The starting design was an antibody Fv directed at a halobacterial output domain-containing protein from Halococcus, possibly a single domain of that protein. The modelling could not settle on how this Fv sat against its target. All structures and binding effects described here were inferred by computation, not observed.

Target: MSTTESLTNRERVENALAALLETDENGNSYRYFRASDLNDIDPEVSGAIAGSHLPTIEEESPLSNGLVVDRYTDTDCGPTLWTVRREQ

Starting design: VH: EVQLVESGGGVVQPGGSLRLSCVASGFTVSSYIMNWVRQAPGKGLEWVAFVIGKGGREYYAESVRGRFTISRDDSKNTVFLQMDSLRPEDTAIYYCAKELGIYSGGDYLVGMAHWGQGTLVTVSS VL: QSALTQPASVSGSPGQSITISCTGTSSDVGFLDYVSWYRQHPGEAPKAIIFDVSKRPSGISNRFSGSKFGNTASLTISGLQAEDEADYYCAALGRTDPRLFGGGTKVTVL

The predicted pose of the binder on its target:
Amino acid sequence: MSTTESLTNRERVENALAALLETDENGNSYRYFRASDLNDIDPEVSGAIAGSHLPTIEEESPLSNGLVVDRYTDTDCGPTLWTVRREQ
Amino acid sequence: EVQLVESGGGVVQPGGSLRLSCVASGFTVSSYIMNWVRQAPGKGLEWVAFVIGKGGREYYAESVRGRFTISRDDSKNTVFLQMDSLRPEDTAIYYCAKELGIYSGGDYLVGMAHWGQGTLVTVSS
Amino acid sequence: QSALTQPASVSGSPGQSITISCTGTSSDVGFLDYVSWYRQHPGEAPKAIIFDVSKRPSGISNRFSGSKFGNTASLTISGLQAEDEADYYCAALGRTDPRLFGGGTKVTVL
């Protein structure tokens, strides 16, 4: 079975965000994303898990690893689009 | 009624500075993504910068990063573009543009729904 | 150099339909459904005519329709009228910083 029992859901979301930036083909400083993009990176990060953590990650940005998350859309209705970047 | 009025354009020499203003009415600038888009004479549109509503974080095109600064004064409902170290290739009409926001059905649409009439910046010796 | 490819010009006769293509990559046009279209008459500011690939803002005629297949978005103008003579730009929100514009298409009504 899994050997990663120490990972919390919050840690999984943060790892998926970092991975999203690291897969950028052009090495750009930020990327737009939806919660479903995180599920495509880590199947354990459901939309509900992402939705419960992204607002808090946004409020806490910049994170200790330099990640900055912000909400591109400013409404609770419909799909939320986010940005992630790494602070220099 | 949404209106955006740009001002502050003019003629400057290379290396000079200008500050553009975009006065908004009919909505609160701090609630929407606000953009600057430029169009060189006879050329197409080029995105320059935006500032998001909540938090006021700023994003820039690579061609202007480090030289231009977008900001806003929420008390005056105004967005600014401070342009430093200007180059001849910065010559353009500069438009202020508001993102669409929510429309019928509750969807947030990405795109520049309202545009000002622009202000001309000419950088030449 | 524009990031998105549009034909330089398209023409049609009054009443006909024309289509303008906008080709990008899997990292922009093919990435999200955030393709928009703008019309610009000479000497005027651009005006948004399509958001999110196919959605018309209030006040835009249903003669304008949009679609996307793969990395190519399309704007179709049906019932072509003289007032449709203008420059048309597509734009996409990609995975990264730049909001990408096409180089523009001049539409001529014959």

Residues are numbered sequentially along each chain, not by an antibody scheme. Each mutant was made from, and compared with, the best design up to that point, called the parent.

## Mutant 1

For VH I102→V and Y108→D in CDR-H3, with VL L93→V in CDR-L3, the prediction was looser binding. All three edits shrank a side chain, and one replaced an aromatic ring with a charge. Neither parent nor mutant had a dependable placement, so contacts could not explain the difference.

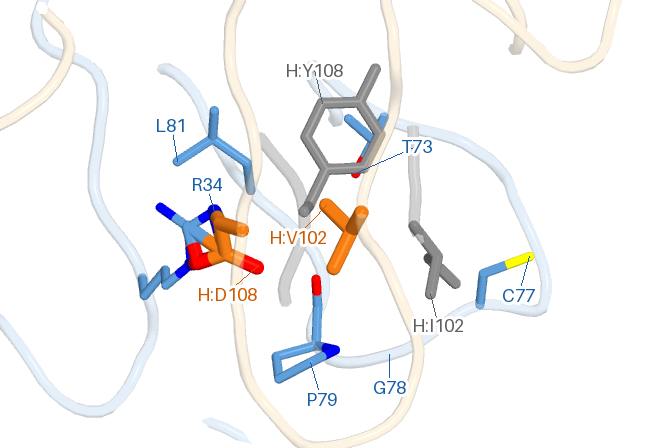
VH Y108→D and I102→V near target R34, T73, P79 and L81, with the old binder overlaid on the new pose and, as in all close-ups, old side chains gray, new ones orange and target residues blue. Each close-up shows one of several predicted models, with close polar atoms joined by dashes; a bond that most other predictions lack is treated as absent in the text.

## Mutant 2

With VL L32→Y in CDR-L1 and R95→V in CDR-L3, the modelled interaction was reinforced, and a defined pose emerged. VL Y32 lay against target Y32 and hydrogen-bonded to its backbone. VL V95 rested on target N28 and formed backbone-to-backbone hydrogen bonds with S29 and Y30. Tyrosine offers both a ring and a hydroxyl, while valine suits strand pairing and removed a positive charge near target R31. Either edit may have helped, and both were carried forward.

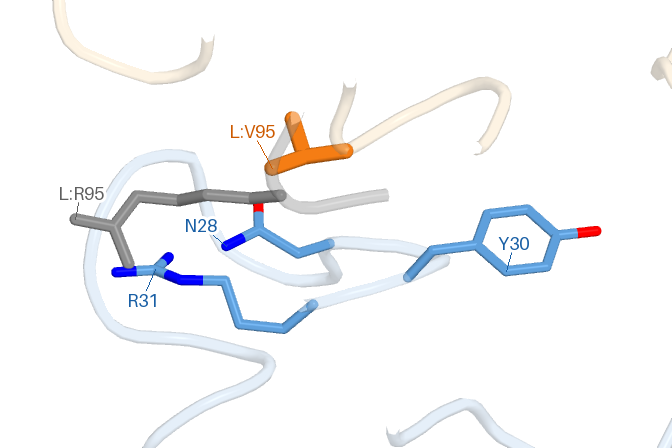
VL R95→V beside target N28, Y30 and R31, with the old binder overlaid on the new pose.

## Mutant 3

When VH I33→G, VH S104→R and VL S27→G were introduced, predicted binding was greatly weakened and the pose became uncertain. In the parent, VH I33 of CDR-H1 had pressed against target Y72, whereas VH S104 made no lasting contact and VL S27 only grazed target D24. Removing the hydrophobic support for Y72 was a plausible cause, though it was not tested alone.

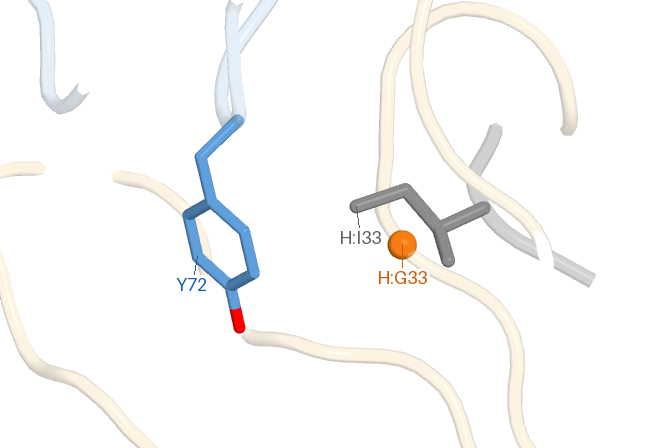
VH I33→G beside target Y72.

## Mutant 4

Carrying VL T96→G and P98→Y, the binder was expected to fall far short of the parent. VL T96 had merely brushed target S29 and Y30, but VL P98 had leaned on Y30 and hydrogen-bonded through its backbone to target Y32. The mutant could not be placed reliably. Adding a glycine while removing a proline may have left CDR-L3 too flexible to follow the target strand.

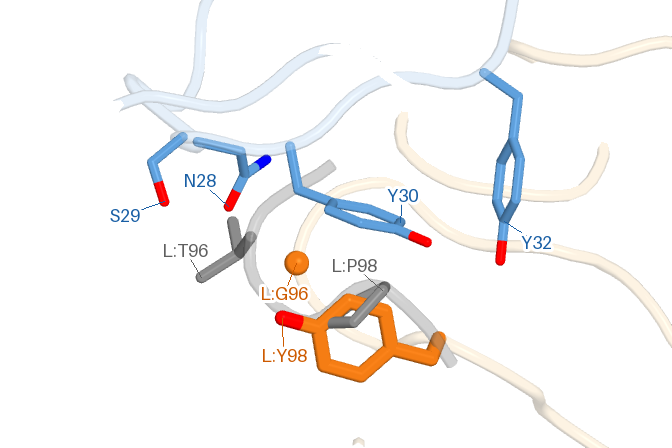
VL P98→Y and T96→G beside target N28, S29, Y30 and Y32.

## Mutant 5

For VH E58→W in CDR-H2, the prediction was tighter binding. The glutamate had only skimmed target R85, whereas the tryptophan hydrogen-bonded to it through its own backbone. Elsewhere, VH S31 gained backbone hydrogen bonds to target T73 and D74, and VH F50 moved from target Y72 to Y30. VH I52 also left Y72, and VH Y59 lost its hydrogen bond to target D70. The benefit therefore seemed to come from a reseating of VH more than from any contact of the indole ring. This mutant became the parent.

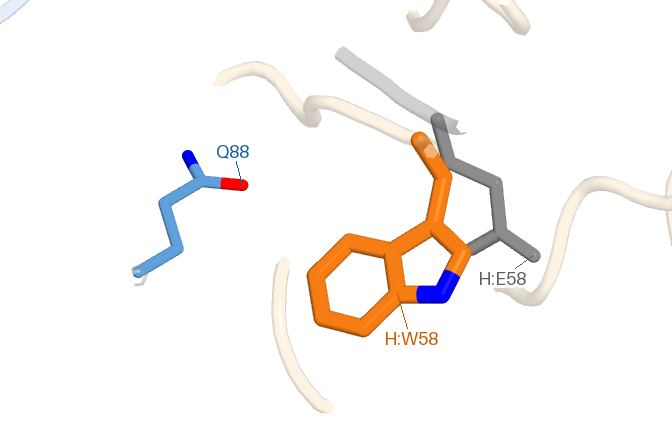
VH E58→W near target Q88.

## Mutant 6

With VL V95→K and D97→I, the modelled interaction was severely undermined, and no clear pose remained. VL D97 had lacked a persistent contact, but VL V95 had paired with the backbone of target Y30 and lain against R31. A lysine there would bring two positive charges together, a likely though unproven contributor.

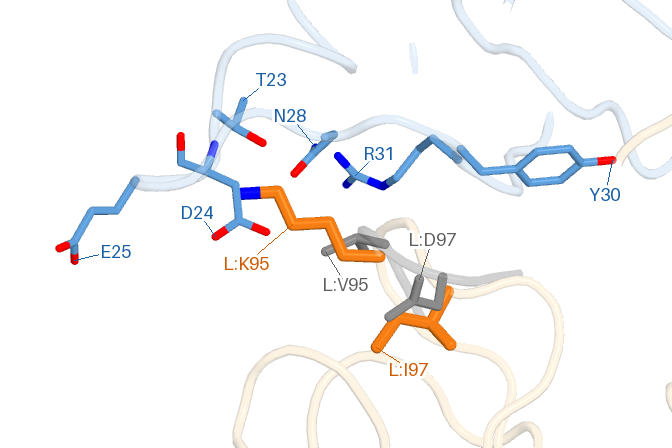
VL V95→K and D97→I near target D24, N28, Y30 and R31, with the mutant overlaid on the parent's pose.

## Mutant 7

When VH F50→M was introduced alone, predicted binding dropped steeply. The phenylalanine in CDR-H2 had sat against target Y30, and with methionine the Fv had no trustworthy placement. Since both residues are hydrophobic, the position appeared to need the flat, rigid ring itself.

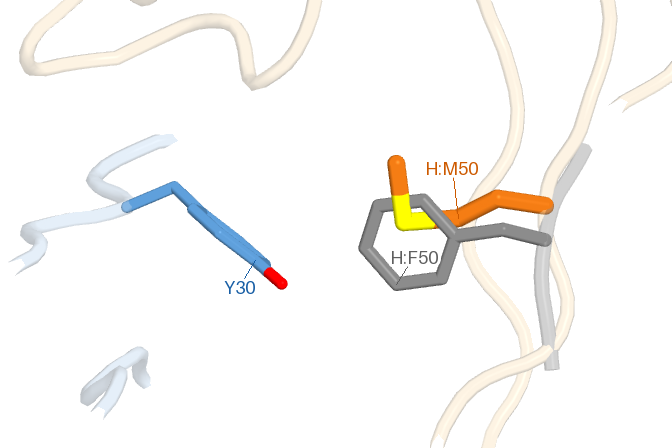
VH F50→M beside target Y30.

## Mutant 8

Carrying VH Y103→D, VL Y32→L and VL R99→Y, the binder was expected to perform much worse than the parent. VH Y103 had covered target C77, G78 and P79, a loop from which the aspartate disengaged. Both VL positions gave up their hydrogen bonds to target Y32, the leucine meeting target D37 instead and the new tyrosine finding no regular partner. The Fv shifted, gaining hydrogen bonds to target R34 but losing those of VH S31. The penalty could not be assigned to any one edit.

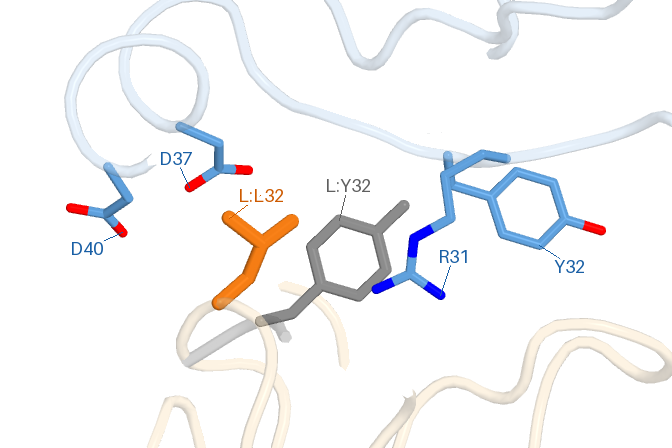
VL Y32→L near target R31, Y32, D37 and D40, with the old binder overlaid on the new pose.

## Mutant 9

For VH S31→D and K54→M, the prediction was far looser binding. VH S31 had bonded through its backbone to target T73 and D74, and VH K54 had formed a salt bridge with D74. Neither replacement kept a stable contact, and VH Y108 lost its hydrogen bond to target C77. Removing a positive charge and adding a negative one probably made this surface a poor match for D74.

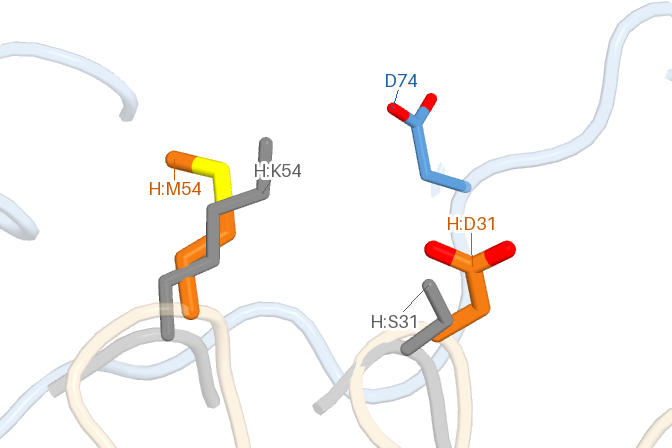
VH S31→D and K54→M beside target D74.

## Mutant 10

With VH G55→K, VH R57→N and VL T96→N, the modelled interaction was strongly reinforced. Where glycine had made no consistent contact, VH K55 hydrogen-bonded to the backbone of target E58, E59 and S61. These lie at the end of a helix, where exposed carbonyls typically welcome a positive group.

VH R57 had bonded to the backbone of target E58 and V69 and formed a salt bridge with D70. The shorter asparagine instead nestled against V68 and D70, hydrogen-bonding to the latter. VL N96 remained peripheral, like the threonine before it, while VH Y32 gained contact with target T75. The two CDR-H2 edits were the likelier source of the gain, but none was isolated, and all three were carried forward.

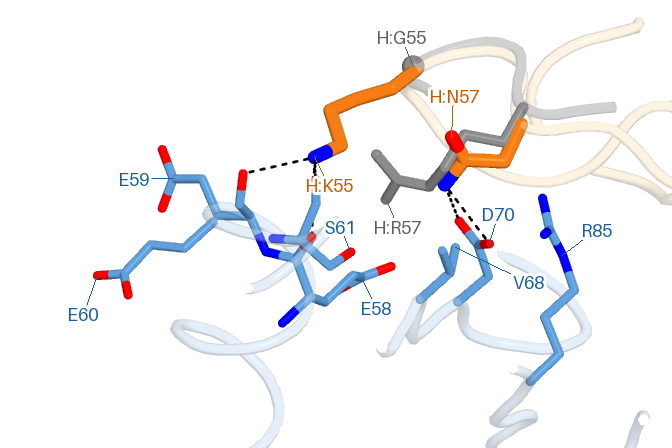
VH R57→N and G55→K beside target E58, E59, S61, V68 and D70.

## Mutant 11

When VH Y108→E was introduced alone, predicted binding was greatly weakened. The tyrosine had fitted among target Y72, T73, P79 and L81 and hydrogen-bonded to the backbone of C77 and P79. Glutamate made only glancing contact with T73, D74 and T75, and VH S31 and Y32 lost their hold on the same loop. A carboxylate presumably could not replace the ring in this partly nonpolar site close to an aspartate.

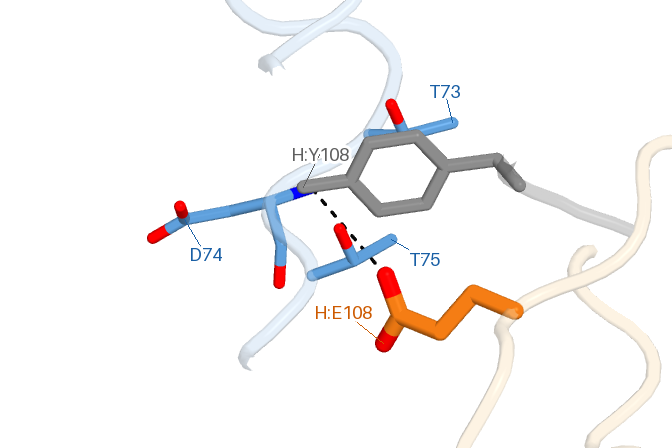
VH Y108→E near target T73, D74 and T75, with the old binder overlaid on the new pose.

## Mutant 12

Carrying VH Y108→E with VL D97→I, the binder was expected to trail the parent by a wide margin. The glutamate lost the tyrosine's contacts and just reached target D74 and T75. VL I97 gained a backbone hydrogen bond to target Y30, which the aspartate had lacked, but this did not compensate. The Fv moved, bringing VH F50 and I52 onto target Y72 and VH W58 onto R85, while VH S31 and Y32 detached.

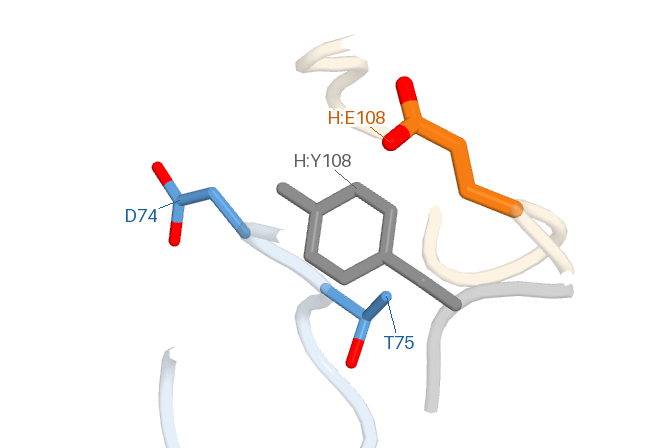
VH Y108→E near target D74 and T75, with the old binder overlaid on the new pose.

## Mutant 13

For VH I33→V, VL V95→K and VL R99→S, the prediction was looser binding. Valine preserved the contact of VH I33 with target Y72. VL K95 still lay against target R31, now with like charges close together, and its backbone pairing moved from target Y30 to Y32. Serine lost the hydrogen bond from VL R99 to target Y32, and the VH contacts rearranged much as in mutant 12. The two VL edits seemed the more probable causes.

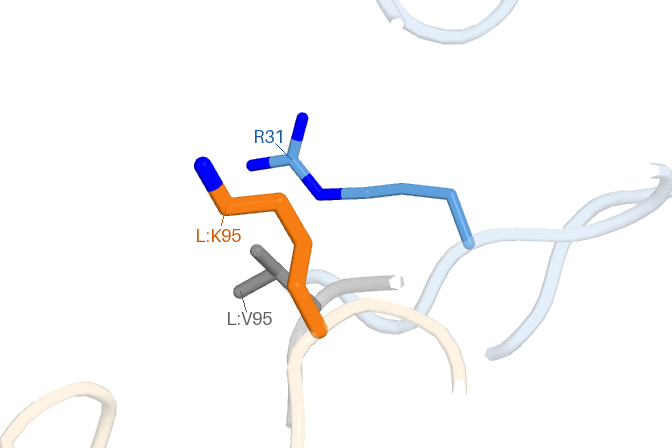
VL V95→K beside target R31, with the old binder overlaid on the new pose.

## Mutant 14

With VH Y108→E and VL R99→S, the modelled interaction was severely undermined. Neither new residue engaged the target consistently, so both the tyrosine's hold on the target loop and the arginine's bond to target Y32 were gone. The pose shifted, and VH S31 and Y32 again let go. Because VH Y108→E was very costly alone, the share of the VL edit was unclear.

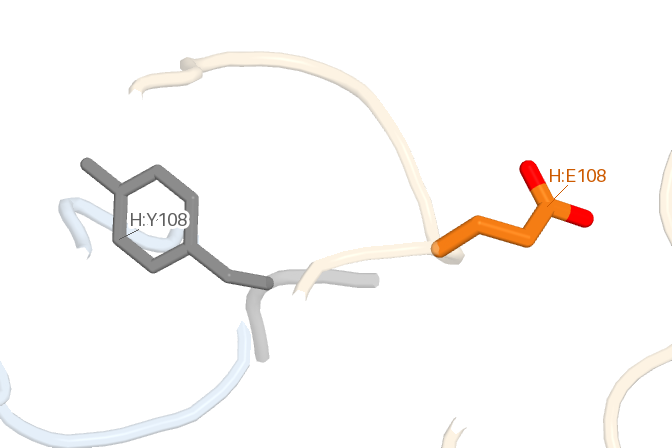
VH Y108→E, with the old binder overlaid on the new pose and no target residue near enough to be drawn.

## Mutant 15

When VH S31→H, G53→K and E99→F were introduced, predicted binding fell sharply and the placement became unreliable. VH S31 had held target T73 and D74, VH G53 had lightly touched D70, and VH E99 in CDR-H3 had both lain against and hydrogen-bonded to Y72. All three replacements were bulkier, so crowding may have contributed, as may the loss of the glutamate's hydrogen bond.

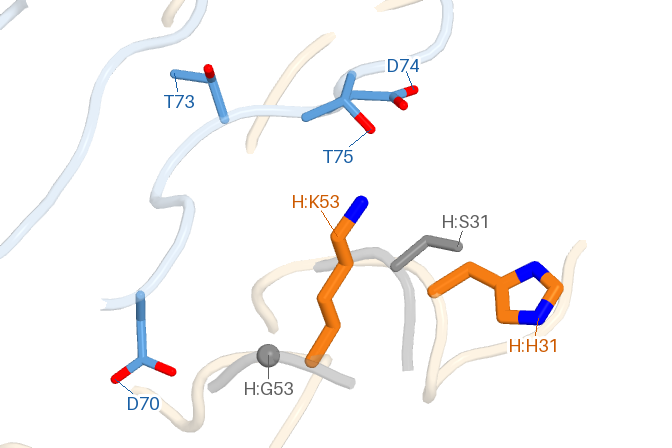
VH S31→H and G53→K near target D70, T73, D74 and T75.

## The final design and the target's preferences

Mutant 10 was the best design overall, combining VH G55→K, R57→N and E58→W with VL L32→Y, R95→V and T96→N. It was predicted to bind far better than the starting design, although its interface was modelled with only moderate confidence.

Final design: VH: EVQLVESGGGVVQPGGSLRLSCVASGFTVSSYIMNWVRQAPGKGLEWVAFVIGKKGNWYYAESVRGRFTISRDDSKNTVFLQMDSLRPEDTAIYYCAKELGIYSGGDYLVGMAHWGQGTLVTVSS VL: QSALTQPASVSGSPGQSITISCTGTSSDVGFYDYVSWYRQHPGEAPKAIIFDVSKRPSGISNRFSGSKFGNTASLTISGLQAEDEADYYCAALGVNDPRLFGGGTKVTVL

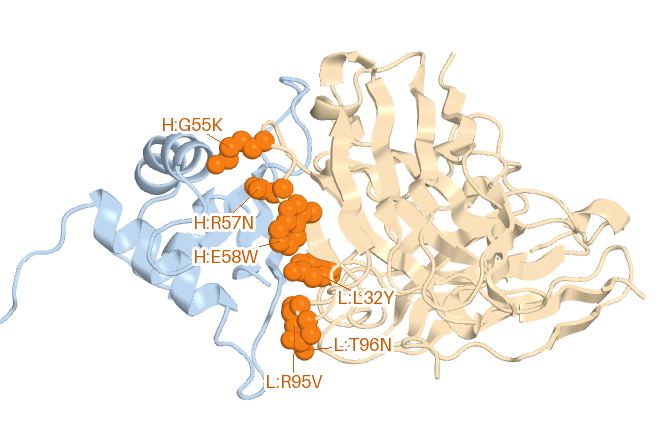
The whole final complex, with the target pale blue, the binder pale orange and side chains that differ from the start as orange spheres.

Along the target strand from Y30 to Y32, the predictions favored an aromatic ring at VH 50 and an uncharged residue able to pair backbones at VL 95, supported by VL Y32, P98 and R99. On the target loop from Y72 to L81, they favored tyrosine at VH 108, with tyrosine at VH 103, a branched hydrophobic residue at VH 33, the hydrogen-bonding VH E99 and the small VH S31 around it. In CDR-H2, they favored lysine at VH 55 for the helix end, a compact polar residue at VH 57 for target D70, and tryptophan at VH 58.

Only the preferences at VH 50, 58 and 108 rested on single edits, and the rest were inferred from combinations. The predictions argued against acidic residues facing the target loop around D74, positive charge beside target R31, and stripping away the rings and hydrophobic side chains that met target Y30, Y32 and Y72.